A lone phenylalanine was the only aromatic residue at a largely helical site on the target, a DUF4142 domain-containing protein from Methylobacterium tardum.

Target sequence: MQALTNESKGAIMDRRSVLLALAGVVSAAPMASAQPLLPASPDQFRLSELMGGEFAILTSRLALERSRNPNVRNFAQLEINEQTAIAAALGATPGTVQPRPDQLAIVQQLQGIGPGRQFDRAYVEGQLAGHEELLALNTAYAQGGSDQSGRAVATVAVPSIQTHLSILSNLRRNGLA

Starting design, a 68-residue minibinder: MKTMREQYKEFKKSFPGASFKDFVKYQLENPEPPFPLMLRVLLRILDSGDDDEDDLEDYFFDFVDKVE

A model of the two together, with the target as the first chain:
Amino acid sequence: MQALTNESKGAIMDRRSVLLALAGVVSAAPMASAQPLLPASPDQFRLSELMGGEFAILTSRLALERSRNPNVRNFAQLEINEQTAIAAALGATPGTVQPRPDQLAIVQQLQGIGPGRQFDRAYVEGQLAGHEELLALNTAYAQGGSDQSGRAVATVAVPSIQTHLSILSNLRRNGLA
Amino acid sequence: MKTMREQYKEFKKSFPGASFKDFVKYQLENPEPPFPLMLRVLLRILDSGDDDEDDLEDYFFDFVDKVE
Repeated sequence: MQALTNESKGAIMDRRSVLLALAGVVSAAPMASAQPLLPASPDQFRLSELMGGEFAILTSRLALERSRNPNVRNFAQLEINEQTAIAAALGATPGTVQPRPDQLAIVQQLQGIGPGRQFDRAYVEGQLAGHEELLALNTAYAQGGSDQSGRAVATVAVPSIQTHLSILSNLRRNGLA
Repeated sequence: MKTMREQYKEFKKSFPGASFKDFVKYQLENPEPPFPLMLRVLLRILDSGDDDEDDLEDYFFDFVDKVE
């Protein structure tokens, strides 16, 4: 926030402030601060998981249509495959549930962006945010869910979500040029 | 139940000089944030510094006005 010193922009102090901001962003990855509550029932877990999966699938389908970045396209295909499999494990197919209004708004935002780096960046940011929600949901349910089958899905999903977050973070830093 | 616009007005009264980014962070500290994906996406964009904060503020409030 010392970057608010517009009058001294471009000075050595500004470069130091930028470096501290970048270090803070990387080290302050928003992993634990706003986790959702444990779903009250297996049905609530299933609904939340399927809504997050639907968001991930819809945005990934857009990425397969619009991204020319091979790494983004590869991630998008893997994400569709994984979320389709998770839906099947929960007894559903993609499209069974409607995303939340805020999830749908991000899908619509992406629909308005043409091919290019702006699309790829917005896609990666949306997937990062969505995977953070899914990580919190599945971490909580793996530990505290009331049914074995839901806990099993969540338990396997946690390391898969973590792998996807790592891939997405690398794309954000290095892969969207 | 207060709208997001009403909550933002109250937030700015309580914290004069606070930014829209500060408001987004404040809402995400809630155990059950309103519009959690939207707020998380906005925070990521605000942290990058690539977009105009006033444009993101307008986008957010246009969105919530339609769904509230």

Every structure and outcome described here was computed rather than measured. Each replacement was made in the best design so far and compared with it.

## Design 1: Leu37→Arg

Leu37, in the binder's third helix, packed against target Phe55, Gln103 and Ala129, while its backbone hydrogen-bonded to Asp102. With arginine there, the binder's predicted hold loosened greatly. No reliable binding arrangement emerged, probably because a long, charged side chain suited this partly nonpolar patch poorly.

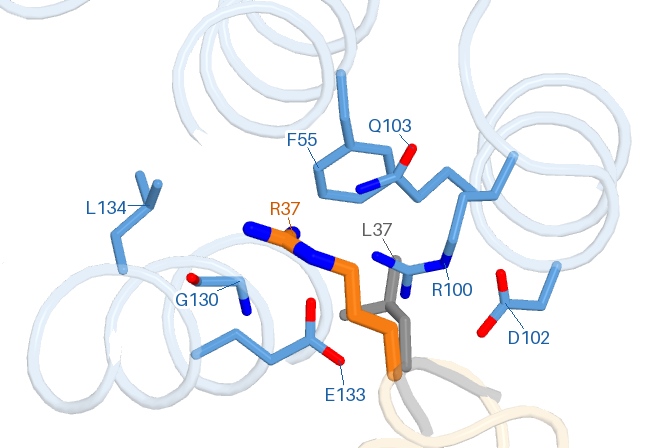
Leu37→Arg beside Phe55, Asp102 and Gln103, with the old side chain gray, the new one orange and target residues blue. Throughout, dashed lines are the polar contacts of just the one model drawn; the text goes by what most predictions agree on, which may be fewer bonds.

## Design 2: Asp47→Tyr

Asp47, in the same binder helix, had no steady contact with the target. Introducing tyrosine severely compromised the predicted affinity. The binder could no longer be placed confidently, a result the aspartate's contacts did not explain.

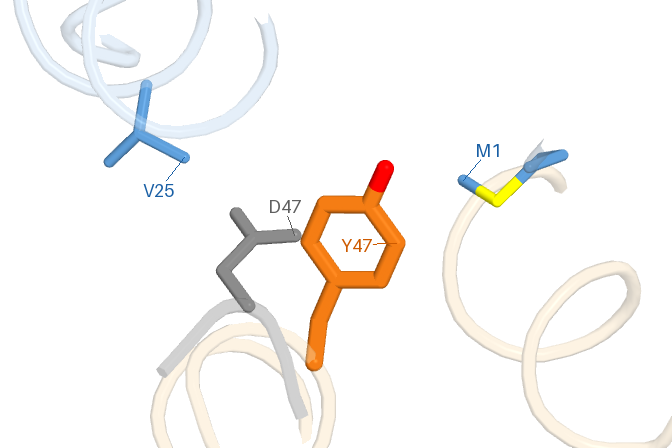
Asp47→Tyr with target Met1 and Val25.

## Design 3: Arg44→Met

Binder Arg44 formed salt bridges with target Glu125 and Glu132 and lay against Leu128 and Ala129, close to the like-charged Arg172. The methionine variant's computed interface was far worse, with no dependable pose. Methionine offered a long nonpolar chain but no charge, suggesting that pairing with the glutamates outweighed any repulsion from Arg172.

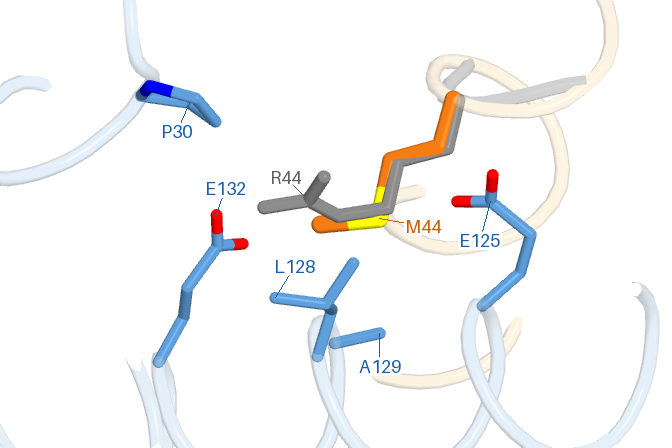
Arg44→Met with target Glu125, Leu128, Ala129 and Glu132.

## Design 4: Val41→Trp

Val41, also in the binder's third helix, touched target Ile106 and Ala129. Versus the starting design, the tryptophan variant was predicted to be much the stronger binder, and it was carried forward.

Trp41 packed on Ile106, Gln109, Glu125 and Gly126 and hydrogen-bonded to the backbone of Ala122. Glycine has no side chain, so Gly126 probably left room for the broad indole ring, whose NH can donate a hydrogen bond. As the binder shifted, its Leu37 reached Ile106, Ile45 reached Glu125 and Ser48 bonded to Arg121, while Pro36, Met38 and Tyr59 each gave up an interaction.

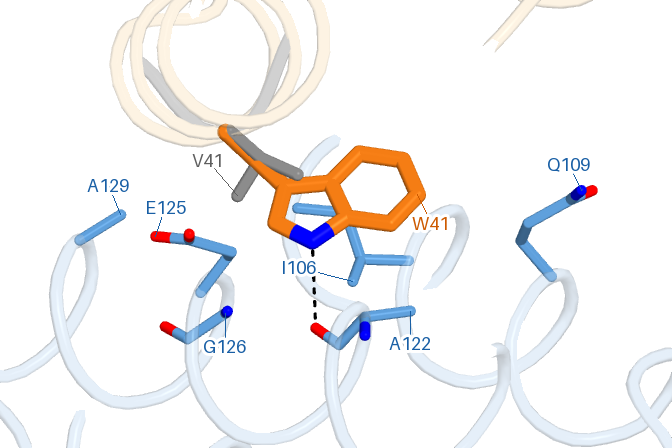
Val41→Trp with target Ile106, Gln109, Ala122, Glu125 and Gly126.

## Design 5: Asp50→Gln

Asp50, in a binder loop, formed salt bridges with target Arg117 and Arg121. With glutamine in its place, the modelled hold stayed about the same, and the aspartate was kept. Gln50 still lay against Arg121 and hydrogen-bonded to it, so a neutral polar partner apparently sufficed.

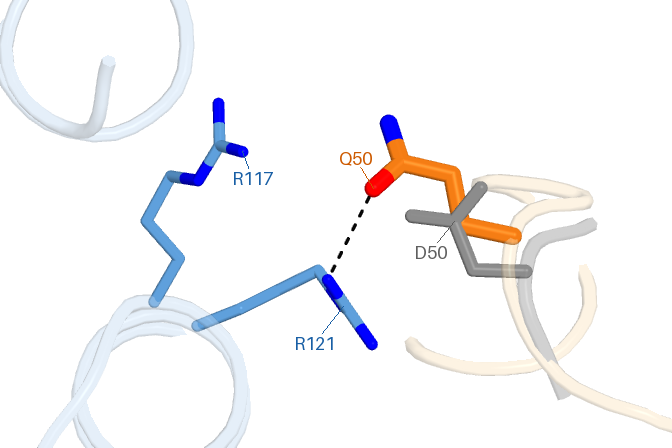
Asp50→Gln with target Arg117 and Arg121.

## Design 6: Ile45→Gln

Ile45, a helical turn beyond binder Trp41, rested on target Ala122 and Glu125. Glutamine lowered the predicted affinity. It only grazed Glu125, and Trp41 lost both its hydrogen bond to Ala122 and its packing on Glu125, although binder Pro36 and Met38 gained contacts. A nonpolar neighbor may have helped to seat the tryptophan.

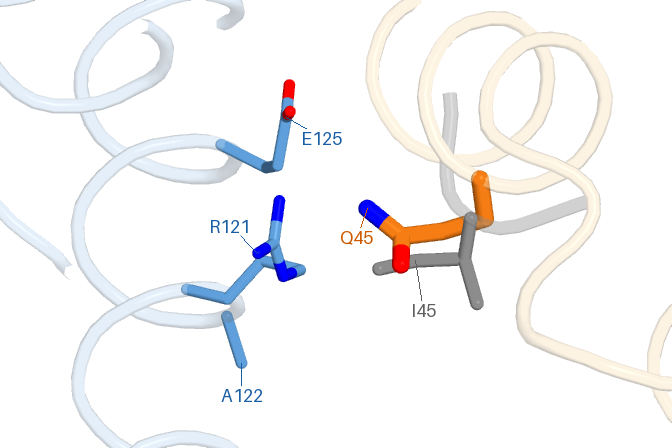
Ile45→Gln with target Arg121, Ala122 and Glu125.

## Design 7: Leu37→Gln

Binder Leu37 now touched target Ile106 as well as Phe55, Gln103 and Ala129. The interface computed with glutamine was worse than that of the best design so far. Gln37 retained most of these neighbors, reached Gly130 and added a hydrogen bond to Gln103, but lost Ile106. The new bond probably did not repay the cost of partly burying a polar amide.

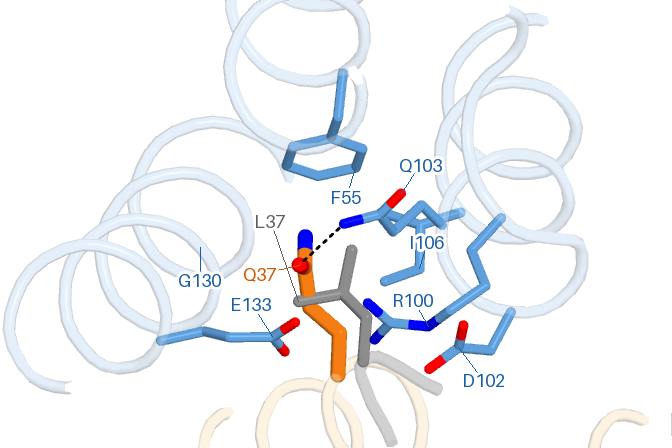
Leu37→Gln with target Phe55, Gln103, Ile106 and Gly130.

## Design 8: Arg44→Phe

Binder Arg44 still paired with target Glu125 and Glu132, and packed along Glu125, Leu128 and Ala129. The phenylalanine variant was predicted to be a far weaker binder and had no convincing placement. As with methionine, nonpolar bulk seemed no substitute for a positive charge between two carboxylates.

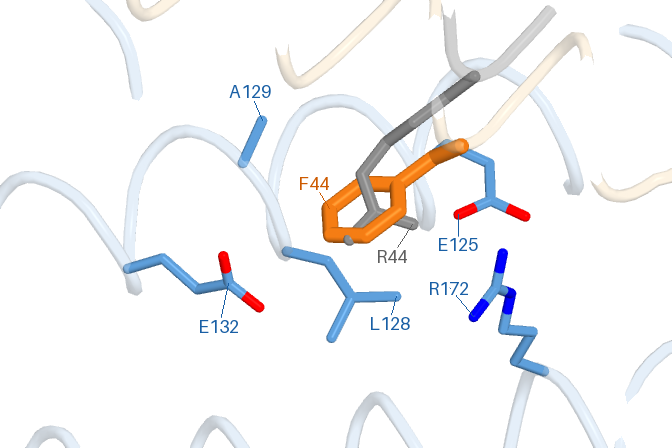
Arg44→Phe with target Glu125, Leu128, Ala129, Glu132 and Arg172.

## Design 9: Ser48→Val

Ser48, in the binder's third helix, hydrogen-bonded to target Arg121. Once valine was present, the predicted hold loosened sharply. The binder adopted a different pose, with Val48 against Arg121 and Glu125 and its backbone bonded to target Arg15. A branched, nonpolar side chain may have fitted poorly among these charges, though the rearrangement obscured the cause.

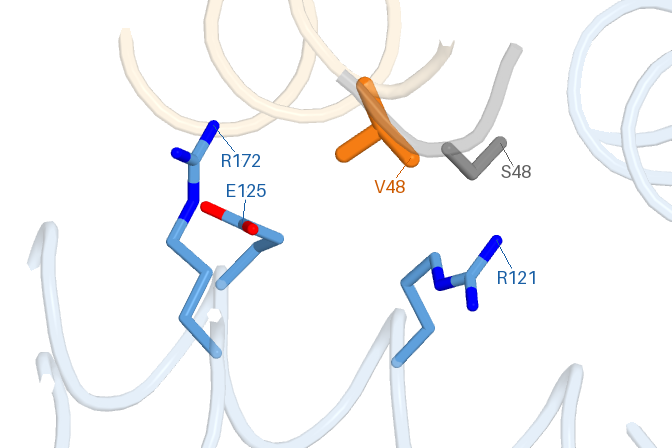
Ser48→Val with target Arg121, Glu125 and Arg172.

## Design 10: Met38→Gly

Binder Met38, early in the third helix, engaged the target only through a backbone hydrogen bond to Asp102. Glycine greatly reduced the expected affinity and left no trustworthy pose. It could in principle have made the same bond, so its flexibility may instead have unsettled the helix that presented this backbone.

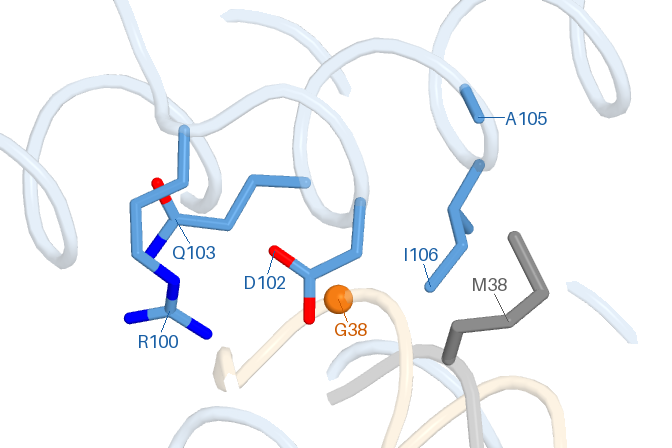
Met38→Gly with target Asp102, Ala105 and Ile106.

## Design 11: Pro16→Gly

Pro16, in a binder loop, merely brushed target Gln2. The glycine variant's computed interface was about as good as that of the best design so far, and the proline stayed. Gly16 made no steady contact, suggesting that the original one had mattered little.

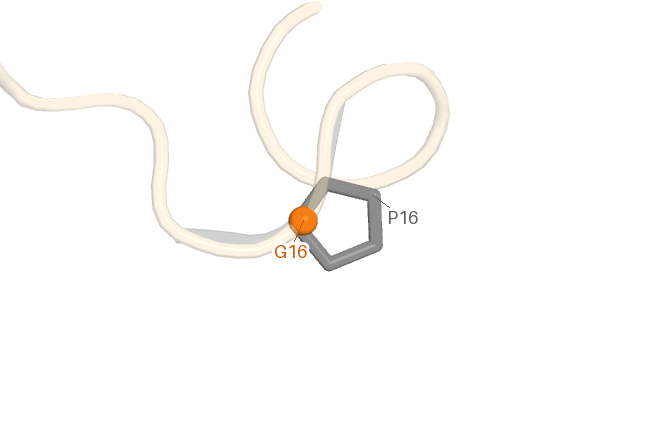
Pro16→Gly, with no target residue close enough to draw.

## Design 12: Leu37→Gly

The side chain of binder Leu37 lay among target Phe55, Gln103, Ile106 and Ala129. Versus the best design so far, the glycine variant was predicted to be the weaker binder. Gly37 kept the backbone hydrogen bond to Asp102 and added one to Glu133, but all the packing vanished. Leaving this patch empty, or making its occupant polar, thus appeared less damaging than introducing arginine.

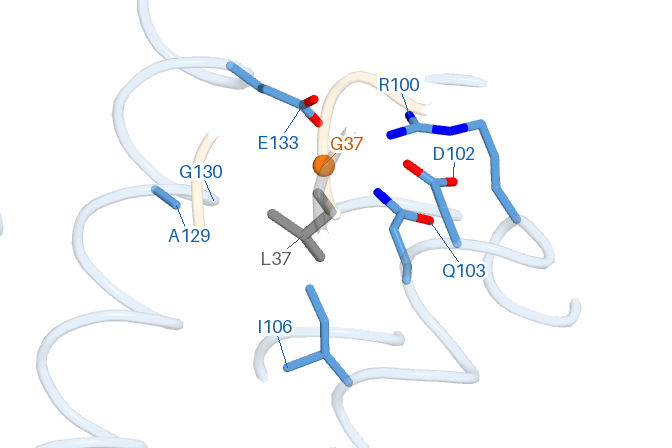
Leu37→Gly with target Asp102, Gln103, Ile106, Ala129 and Glu133.

## Design 13: Gln7→Arg

Gln7, in the binder's first helix, made no lasting contact with the target. With arginine present, the predicted hold was essentially unchanged, and the replacement was not adopted. Arg7 also stayed clear of the target, while binder Asp50 lost its salt bridge to Arg117 at no evident cost.

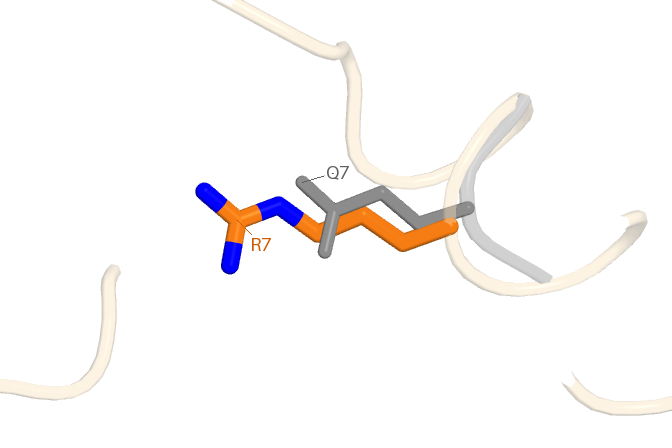
Gln7→Arg, with no target residue close enough to draw.

## Design 14: Ile45→Leu

Binder Ile45 packed on target Ala122 and Glu125. Introducing its isomer leucine improved the predicted affinity, and this became the best design so far. The contacts did not explain the gain: Leu45 packed only on Glu125, and binder Ser48 and Asp51 both lost their bonds to Arg121. Leucine may have preserved the nonpolar character that glutamine lacked while suiting the helix better than β-branched isoleucine.

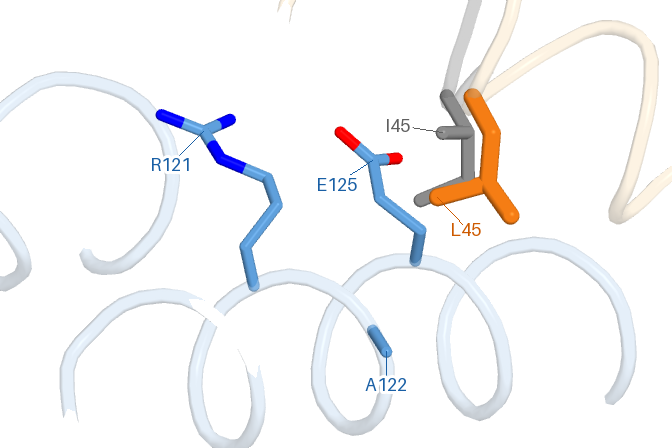
Ile45→Leu with target Arg121, Ala122 and Glu125.

## Design 15: Trp41→Val

Binder Trp41 spanned target Ile106, Gln109, Glu125 and Gly126 and bonded to the Ala122 backbone. Restoring valine, now alongside Leu45, gave a far worse computed interface. Val41 reached only Ile106, and binder Leu37, Leu45 and Tyr59 each lost a packing contact, although Pro31 and Pro36 gained some. The indole therefore seemed both to fill space and to position its neighbors.

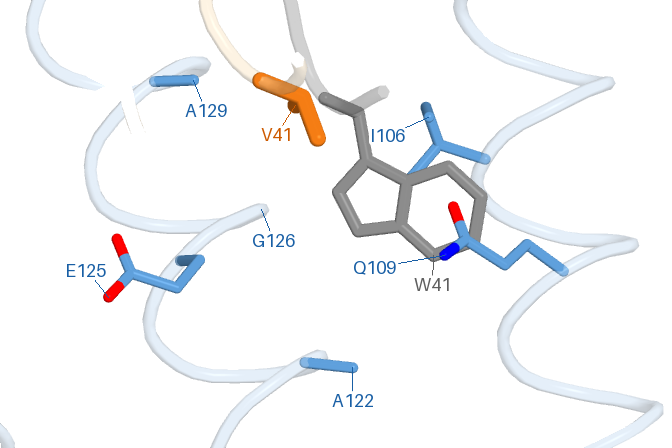
Trp41→Val with target Ile106, Gln109, Ala122, Glu125 and Gly126.

## Design 16: Tyr59→Val

Tyr59, in the binder's fourth helix, lay against target Gln109 and hydrogen-bonded to the backbone of Ala105. The valine variant was predicted to be the stronger binder and was carried forward. Val59 kept the Gln109 contact without the hydrogen bond, and binder Met38 now packed on Ala105 and Ile106. Removing the ring may have let the methionine settle onto this nonpolar surface.

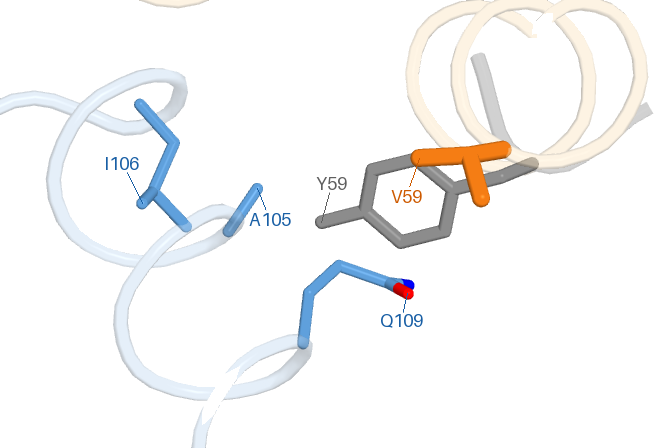
Tyr59→Val with target Ala105, Ile106 and Gln109.

## Design 17: Glu29→Ala

Glu29, in the binder's second helix, had no consistent target partner. With alanine there, the modelled hold remained about the same, so the glutamate was retained. Ala29 touched target Arg15 and binder Phe15 met target Leu19, but these contacts outside the main site apparently added little.

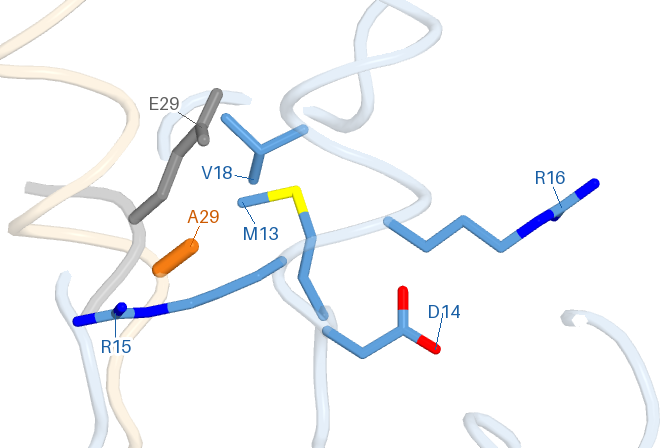
Glu29→Ala with target Met13, Asp14, Arg15, Arg16 and Val18.

## What the predictions favored

The best design overall combined Val41→Trp, Ile45→Leu and Tyr59→Val. Its interface was modelled with confidence, and it was predicted to bind far better than the starting design.

Final sequence: MKTMREQYKEFKKSFPGASFKDFVKYQLENPEPPFPLMLRWLLRLLDSGDDDEDDLEDVFFDFVDKVE

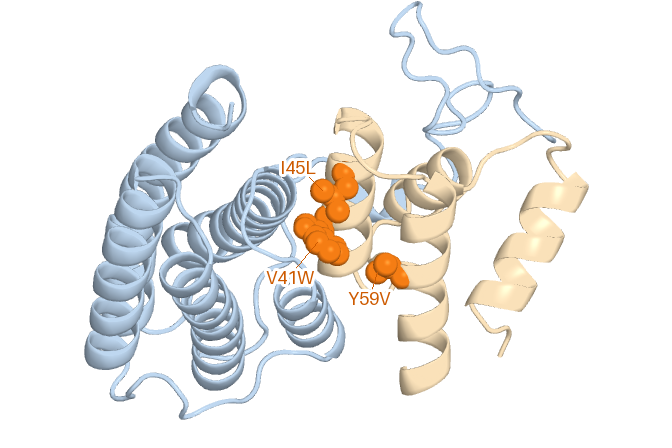
The final complex, with the target pale blue, the binder pale orange and the side chains that differ from the start as orange spheres.

The predictions favored an interface carried by one face of the binder's third helix. It placed leucine at position 37 against target Phe55 and Ile106, tryptophan at 41 over Gly126 with a bond to the Ala122 backbone, and arginine at 44 between Glu125 and Glu132. Methionine at 38 bonded through its backbone to Asp102 and covered Ala105 and Ile106, and leucine was the best residue tried at 45. From the fourth helix, valine was preferred to tyrosine at 59, beside target Gln109. Binder Phe35 and Phe63 also touched Asp102 but were never varied, while positions 7, 16, 29 and 50 tolerated the replacements tried.

The models argued against polar or charged side chains at binder position 37, glycine at 37 or 38, a small residue at 41, nonpolar residues at 44, glutamine at 45, tyrosine at 47 and valine at 48. Overall, they favored close nonpolar packing beside an arginine paired with the target's two glutamates.